# Editing a minibinder against acyl-CoA thioesterase

The target is acyl-CoA thioesterase.

Target sequence: MNTFTKNIVVTQNNLDQLNHVNNVQYVQWVQDIAEQHWYKETTEAIRSTYFWVMINHYIEYKKEAKLGETIIVTTYVKETKGVKSTRIVEFSNLEDTLLAKSTTQWCFIDAKSKRPIRIPKDIAQIFS

Starting minibinder: MSKELSRLFNEFLDVEEKQASVEVQKKLYDKTKANYEKFKKENPGKDFPNPTLQYEIMLNILKEDIEALEQ

Backbone model:
């Protein structure tokens, strides 16, 4: 299974008024890491031909994160079916405690026609 | 994360996959356009690229397909 992982150190700009990582910040990080994983695994030719549109986002917040903490962000594609892909993003601390978990569904779009298209097998296999 | 937008987009994908009748497509177009106008009214002067892209994909493709079927 193709997974992508990165570390983020919590800064002041990430916090809400209770000095915990803002829930909206997690949503932004989910979009960021999905894009980074797509860019890492694909060529510019692929990215000029296709793009993804998020259909929905479900996120569970398990434990607060505070200034200066390191968050390990891990993402992978759980399922690919037809025009849709389901992506998981997990946020953990250095003690392997789950802080948040995101499930997103994405629709695969042909950039020229702007139409939803079936995900090509070679694209699906990259993230399998 | 709007549940209504997500529901509309899934309905759109189903309509496109099944090649639904022009009447079904027109109903979805009207519903989607009304929802988009409500979204814009509730968020005046704000730019939300992702919801806007989703609405515009649905409306443009439904309009294109309806016009093709009525020729």
């Amino acid at each position: 299974m193709n997974t992508f992982t990165k570390n983020i150190v919590v800064t002041q700009n990430n916090l809400d008024q209770l000095n915990h990582v803002n829930n909206v910040q997690y949503v932004q990080w989910v979009q960021d890491i999905a894009e980074q994983h797509w860019y890492k695994e694909t060529t510019e030719a692929i990215r000029s031909t296709y793009f993804w549109v998020m259909i929905n986002h479900y996120i569970e917040y398990k434990k607060e994160a505070k200034l200066g903490e390191t968050i390990i962000v891990t993402t992978y594609v759980k399922e690919t079916k037809g025009v849709k892909s389901t992506r998981i993003v997990e946020f953990s601390n250095l003690e392997d405690t789950l802080l948040a978990k995101s499930t997103t569904q994405w629709c695969f779009i042909d950039a020229k026609s702007k139409r939803p298209i079936r995900i090509p097998k070679d694209i699906a296999q990259i993230f399998s | 994360m709007s549940k209504e937008l997500s529901r509309l987009f899934n309905e759109f994908l189903d309509v496109e996959e099944k090649q639904a009748s022009v009447e079904v497509q027109k109903k979805l177009y009207d519903k989607t356009k009304a929802n988009y106008e409500k979204f814009k009214k509730e968020n005046p002067g704000k730019d939300f690229p992702n919801p806007t892209l989703q609405y515009e994909i649905m409306l443009n493709i439904l309009k294109e397909d309806i016009e093709a079927l009525e020729q």

Nothing here is measured: every structure and every effect on binding is a computed prediction.

Mutant 1. Entry F9S — predicted effect: strongly unfavorable for binding relative to the baseline, the best design so far. Phe9, on the binder's first helix, rests against target Ile55 and Cys107. With serine, the binder has no reliable docked position, probably because a small polar group leaves this hydrophobic patch uncovered.

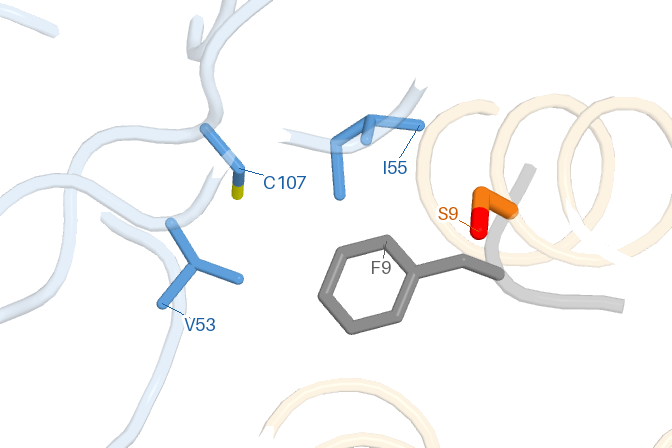
F9S near target Val53, Ile55 and Cys107, with the old side chain gray, the new one orange and target residues blue. The close-ups each come from a single predicted structure, whose polar contacts are dashed; a bond that most other predictions lack is treated as absent in the text.

Mutant 2. Summary for N10F: a large predicted setback. Binder Asn10, also on the first helix, hydrogen-bonds to target Lys84. Phenylalanine cannot make that bond, and the model no longer places the binder with confidence. The rigid ring may be too bulky here.

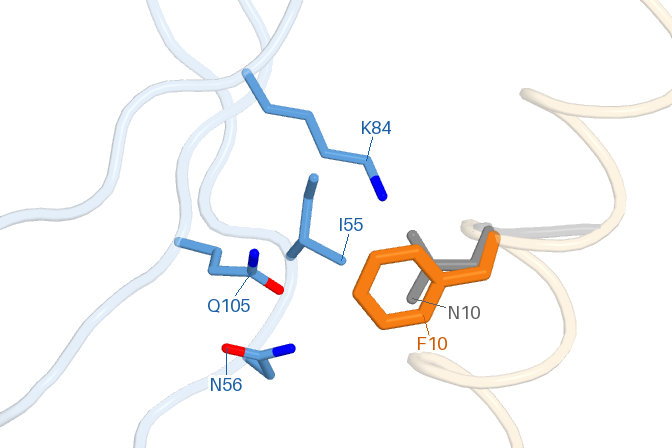
N10F laid onto the baseline's pose, with target Ile55, Asn56, Lys84 and Gln105.

Mutant 3. Against the baseline, F9M is predicted to lose heavily on binding. Methionine keeps the position hydrophobic, yet Phe9's packing on target Ile55 and Cys107 gives way to an uncertain pose. The site seems to need the ring's shape as well as its nonpolar character.

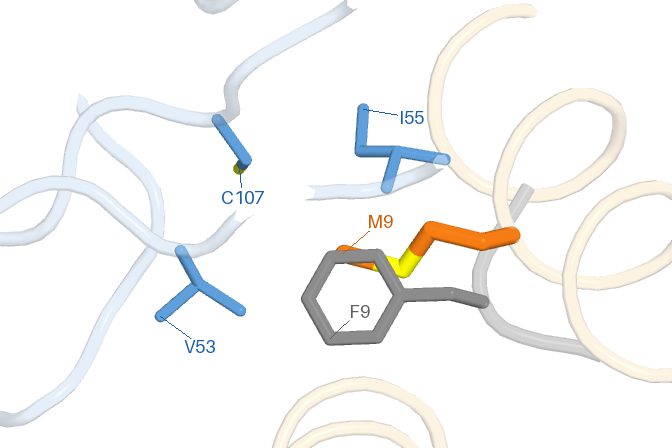
F9M with target Val53, Ile55 and Cys107.

Mutant 4. Entry L13I — predicted effect: neutral for binding. Binder Leu13, in the first helix, lies against target Val83, Cys107 and Pro116. Isoleucine keeps the first two and trades Pro116 for Lys84, apparently an even exchange between side chains of equal size. The baseline retains leucine.

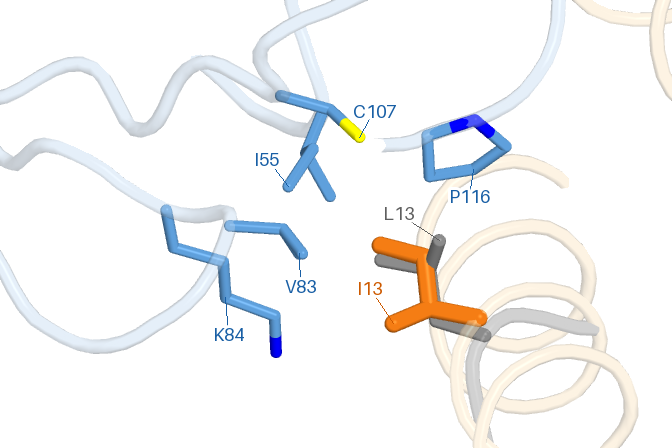
L13I with target Ile55, Val83, Lys84, Cys107 and Pro116.

Mutant 5. Summary for D65Q: a neutral change in the prediction, and not kept. Asp65, on the binder's third helix, forms a salt bridge with target Arg115. Glutamine makes a hydrogen bond instead, while binder Met1 gains contact with target Asn56. A charge seems optional at this position.

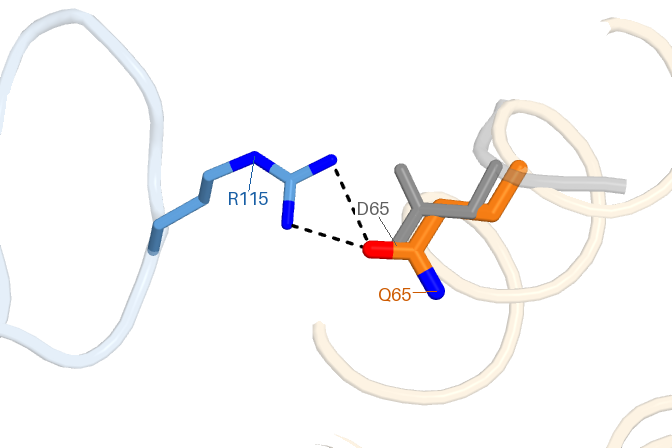
D65Q with target Arg115.

Mutant 6. Against the baseline, F12Q is expected to lose on binding by a wide margin. Phe12, in the binder's first helix, packs against Pro116 in a target loop; the glutamine mutant has no dependable pose. Aromatic faces pair well with proline rings, and a flexible amide is probably a poor substitute.

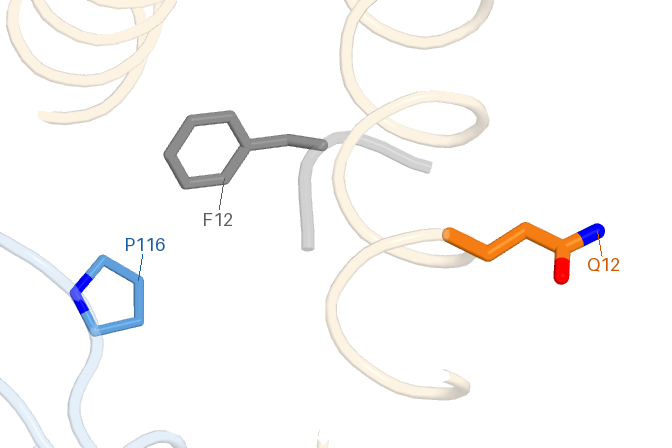
F12Q laid onto the baseline's pose, with target Pro116.

Mutant 7. Entry N10D — predicted effect: unfavorable for binding. The binder's hydrogen bond to target Lys84 becomes a salt bridge, which looks like a gain, so the contacts do not explain the result. One possibility is that stripping water from the carboxylate costs more than the charge pair repays.

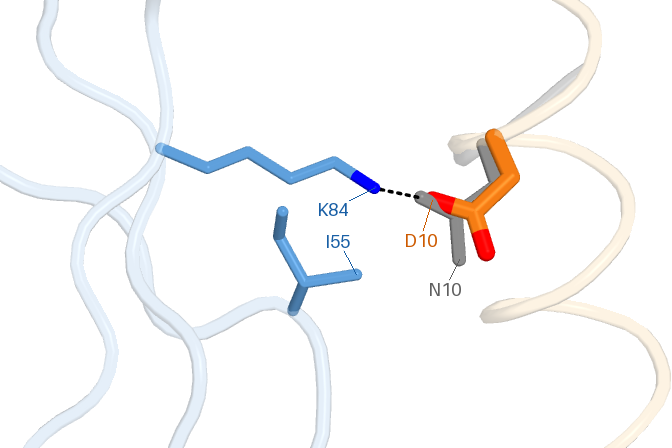
N10D with target Ile55 and Lys84.

Mutant 8. Summary for F12Y: a neutral change in predicted binding. Tyrosine sits on target Pro116 as phenylalanine does, and binder Asn50 picks up a hydrogen bond to the backbone of target Met54. Read alongside F12Q, this suggests that the ring matters and an added hydroxyl is tolerated. Phe12 stays.

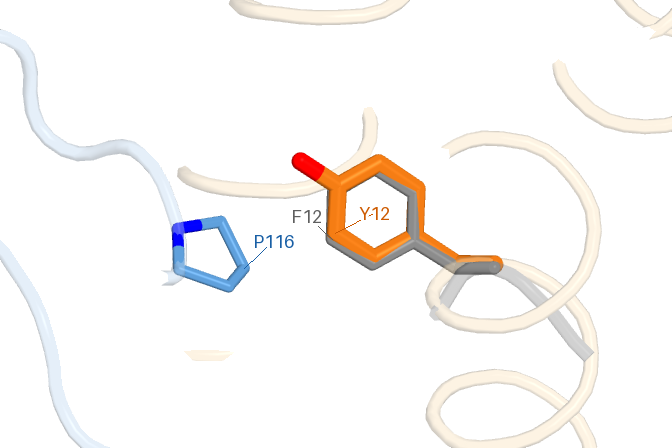
F12Y with target Pro116.

Mutant 9. Against the baseline, I57V loses badly on predicted binding. Binder Ile57, in the third helix, touches Phe51 on a target strand. Valine is only one carbon smaller, but the docking becomes unreliable, which suggests that the full reach of isoleucine is needed.

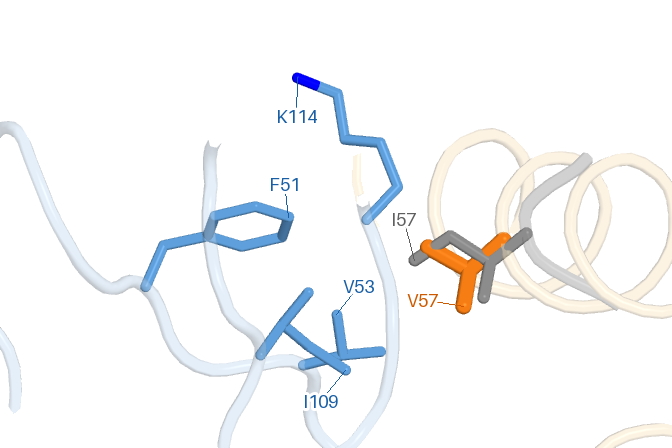
I57V with target Phe51, Val53, Ile109 and Lys114.

Mutant 10. Entry E64N — predicted effect: unfavorable for binding. Glu64, on the binder's third helix, makes a salt bridge with target Arg115. Asparagine is shorter and uncharged, and leaves the pose in doubt. This position may depend on its acid more than neighboring Asp65 does.

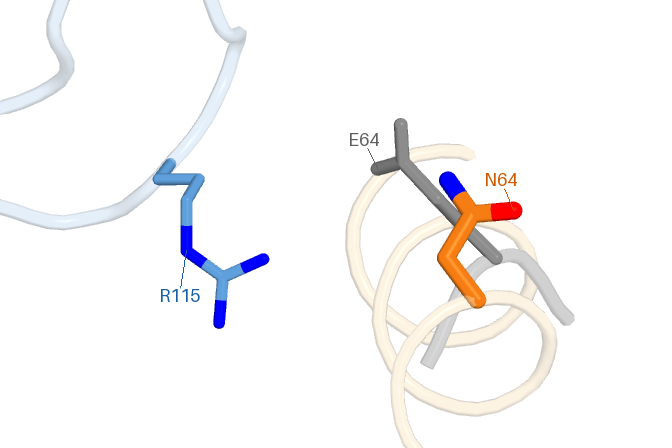
E64N with target Arg115.

Mutant 11. Summary for E64Y: a major predicted setback. Tyrosine also gives up the charge that pairs with target Arg115, and again no convincing complex emerges. Both replacements point to a need for the salt bridge, and the ring's bulk may add to the cost.

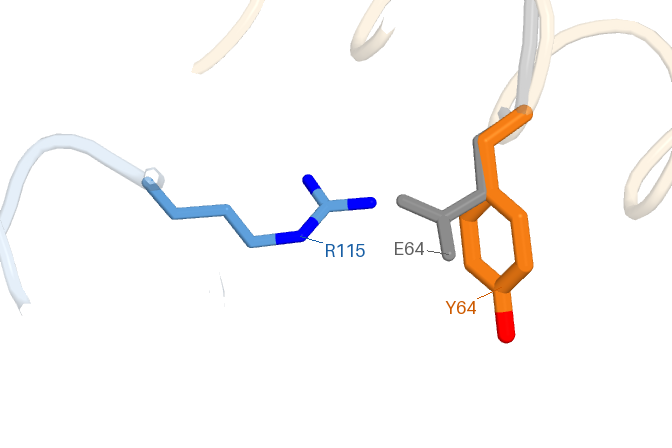
E64Y laid onto the baseline's pose, with target Arg115.

Mutant 12. Against the baseline, E16L is predicted to win on binding. Binder Glu16, in the first helix, pairs with target Arg115, whereas leucine packs against the adjacent Pro116. With binder Glu64 and Asp65 already engaging that arginine, nonpolar cover for the proline is plausibly worth more than another acid. E16L joins the baseline.

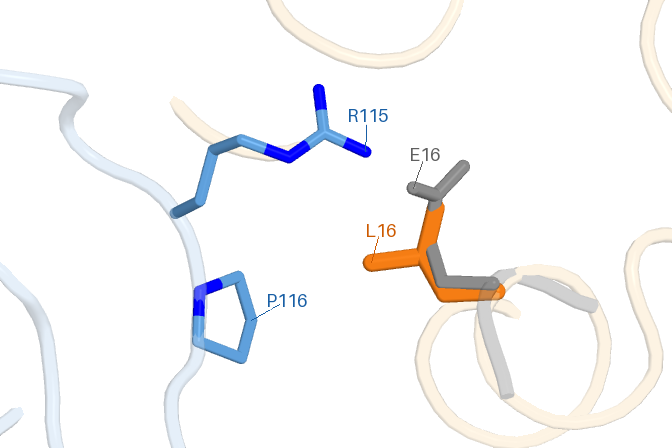
E16L with target Arg115 and Pro116.

Mutant 13. Entry I61L — predicted effect: strongly unfavorable for binding. Binder Ile61, on the third helix, leans on target Arg115, and so does leucine, so the contacts leave the drop unexplained. Moving the branch point away from the backbone may give a shape that fits this loop poorly.

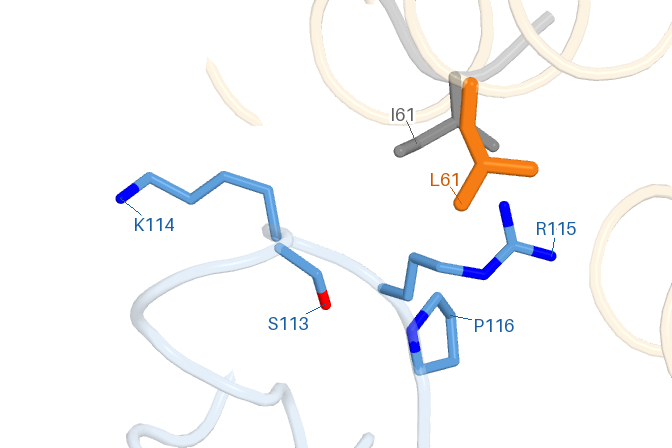
I61L with target Ser113, Lys114, Arg115 and Pro116.

Mutant 14. Summary for I61T: a predicted improvement, and carried forward. Where isoleucine packs on target Arg115, threonine only grazes Lys114, Arg115 and Pro116. Binder Leu13 gains contact with target Lys84 and binder Ile57 with target Pro116, while binder Met1 leaves target Met54. Threonine branches at the beta carbon like isoleucine, unlike leucine, and its smaller size may let the helices settle more comfortably.

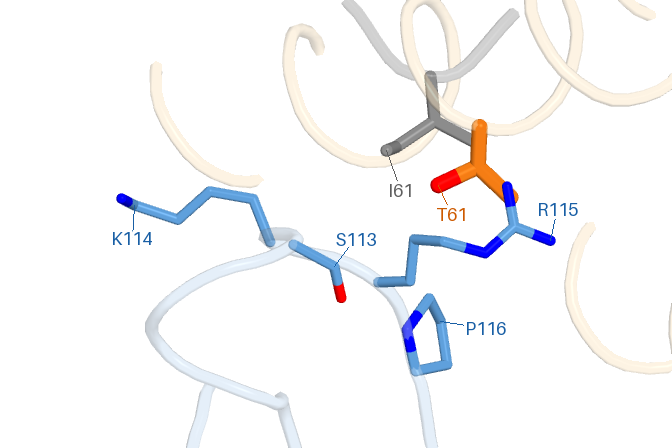
I61T with target Ser113, Lys114, Arg115 and Pro116.

Mutant 15. Against the baseline, L53Q likely ties on predicted binding. Leu53, in the binder's third helix, lies on target Phe51 and Val53. Glutamine keeps both contacts, perhaps through its methylene groups, so a fully nonpolar side chain seems unnecessary. The baseline is unchanged.

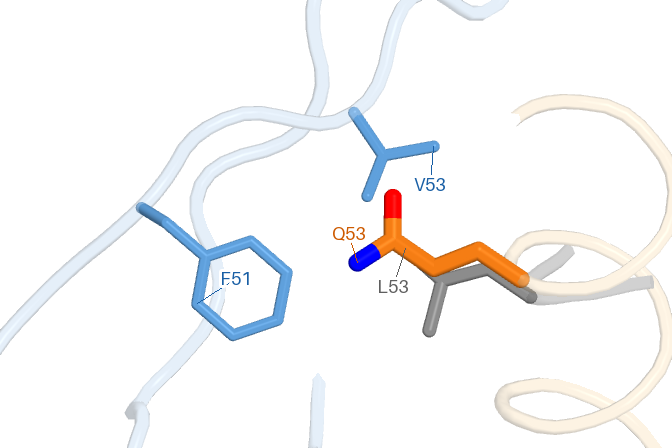
L53Q with target Phe51 and Val53.

Mutant 16. Entry Q54M — predicted effect: favorable for binding. Binder Gln54, in the third helix, touches target Val53 and hydrogen-bonds to the backbone of target Met54. The new methionine packs on target Ile55 instead. Meanwhile binder Asn50 bonds to the backbone of target Met54, and binder Met1 regains contact with that residue. The benefit may come from adding hydrophobic packing while the strand still has a polar partner. Q54M enters the baseline.

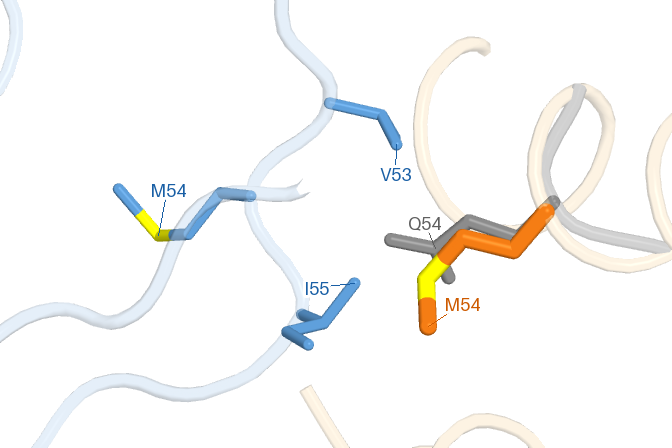
Q54M with target Val53, Met54 and Ile55.

Mutant 17. Summary for N10L: a neutral change by prediction, and not adopted. Leucine loses the hydrogen bond to target Lys84 but packs against target Ile55, which may compensate. Given the results for phenylalanine and aspartate on an earlier baseline, binder position 10 appears to prefer an uncharged side chain of moderate size.

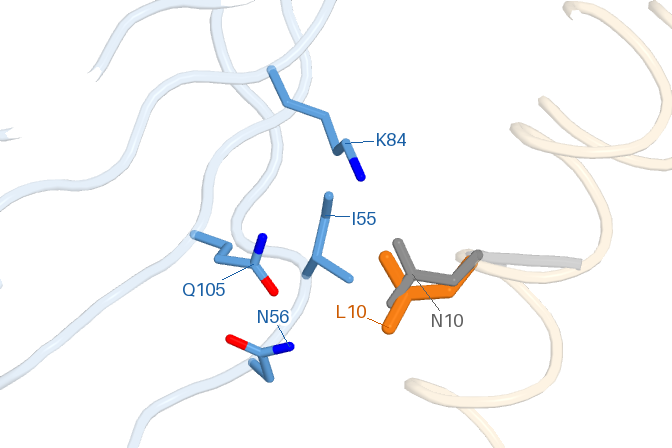
N10L with target Ile55, Asn56, Lys84 and Gln105.

Mutant 18. Against the baseline, F9W is modelled to lose heavily on binding. Tryptophan keeps target Ile55 and Cys107 and also reaches Ile109, but its neighbors rearrange. Binder Met54 shifts from target Ile55 to Val53, binder Ile57 shifts from target Pro116 to Phe51, and binder Met1 loses target Met54. The larger ring probably disturbs a site that phenylalanine fills closely.

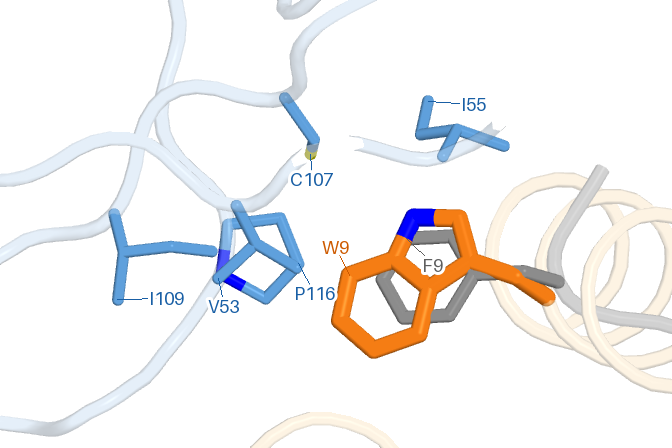
F9W with target Val53, Ile55, Cys107, Ile109 and Pro116.

Mutant 19. Entry L53Q — predicted effect: neutral for binding, now on the baseline containing Q54M. Glutamine again preserves leucine's contacts with target Phe51 and Val53. Binder Met54 gains target Val53, while binder Asn50 loses its bond to the backbone of target Met54. These shifts seem to balance, and Leu53 stays.

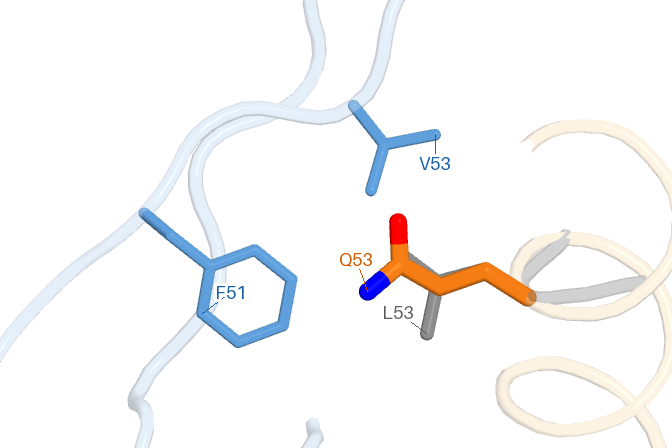
L53Q with target Phe51 and Val53.

The best design overall is mutant 16, carrying E16L+I61T+Q54M. It is predicted to bind far better than the starting design, and its interface is modelled with confidence.

Final sequence: MSKELSRLFNEFLDVLEKQASVEVQKKLYDKTKANYEKFKKENPGKDFPNPTLMYEIMLNTLKEDIEALEQ

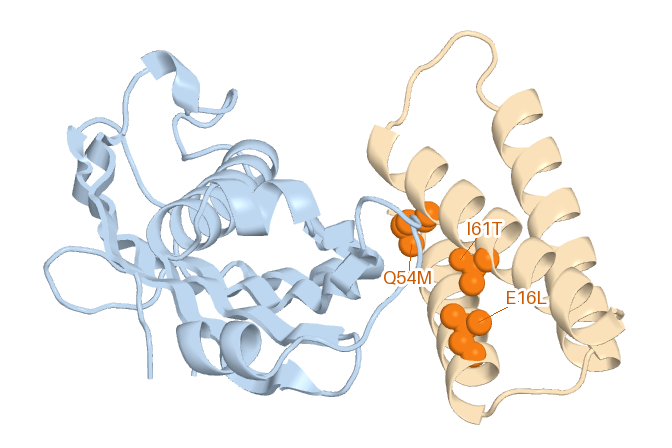
The final complex, with the target pale blue, the binder pale orange and side chains that differ from the start shown as orange spheres.

The predictions favor a closely fitted hydrophobic core against the target's strands. Binder position 9 needs phenylalanine on target Ile55 and Cys107; serine, methionine and tryptophan all fare much worse. Position 57 favors isoleucine over valine, and in the final model it touches target Val53, Ile109 and Pro116. Position 54 favors methionine against target Ile55, with binder Ser6 and Asn50 hydrogen-bonding to the backbone of that strand.

At the target's loop, the predictions favor surrounding Pro116 with an aromatic ring at binder position 12 and leucine at 16. Target Arg115 is best met by glutamate at binder position 64 and the compact threonine at 61. Avoid glutamine at 12, leucine at 61, and removing the acid at 64.

Other binder positions allow more choice in the models: leucine or isoleucine at 13, leucine or glutamine at 53, aspartate or glutamine at 65, and asparagine or leucine at 10, where phenylalanine and aspartate are best avoided. An extra salt bridge or a larger side chain does not by itself improve predicted binding to this target.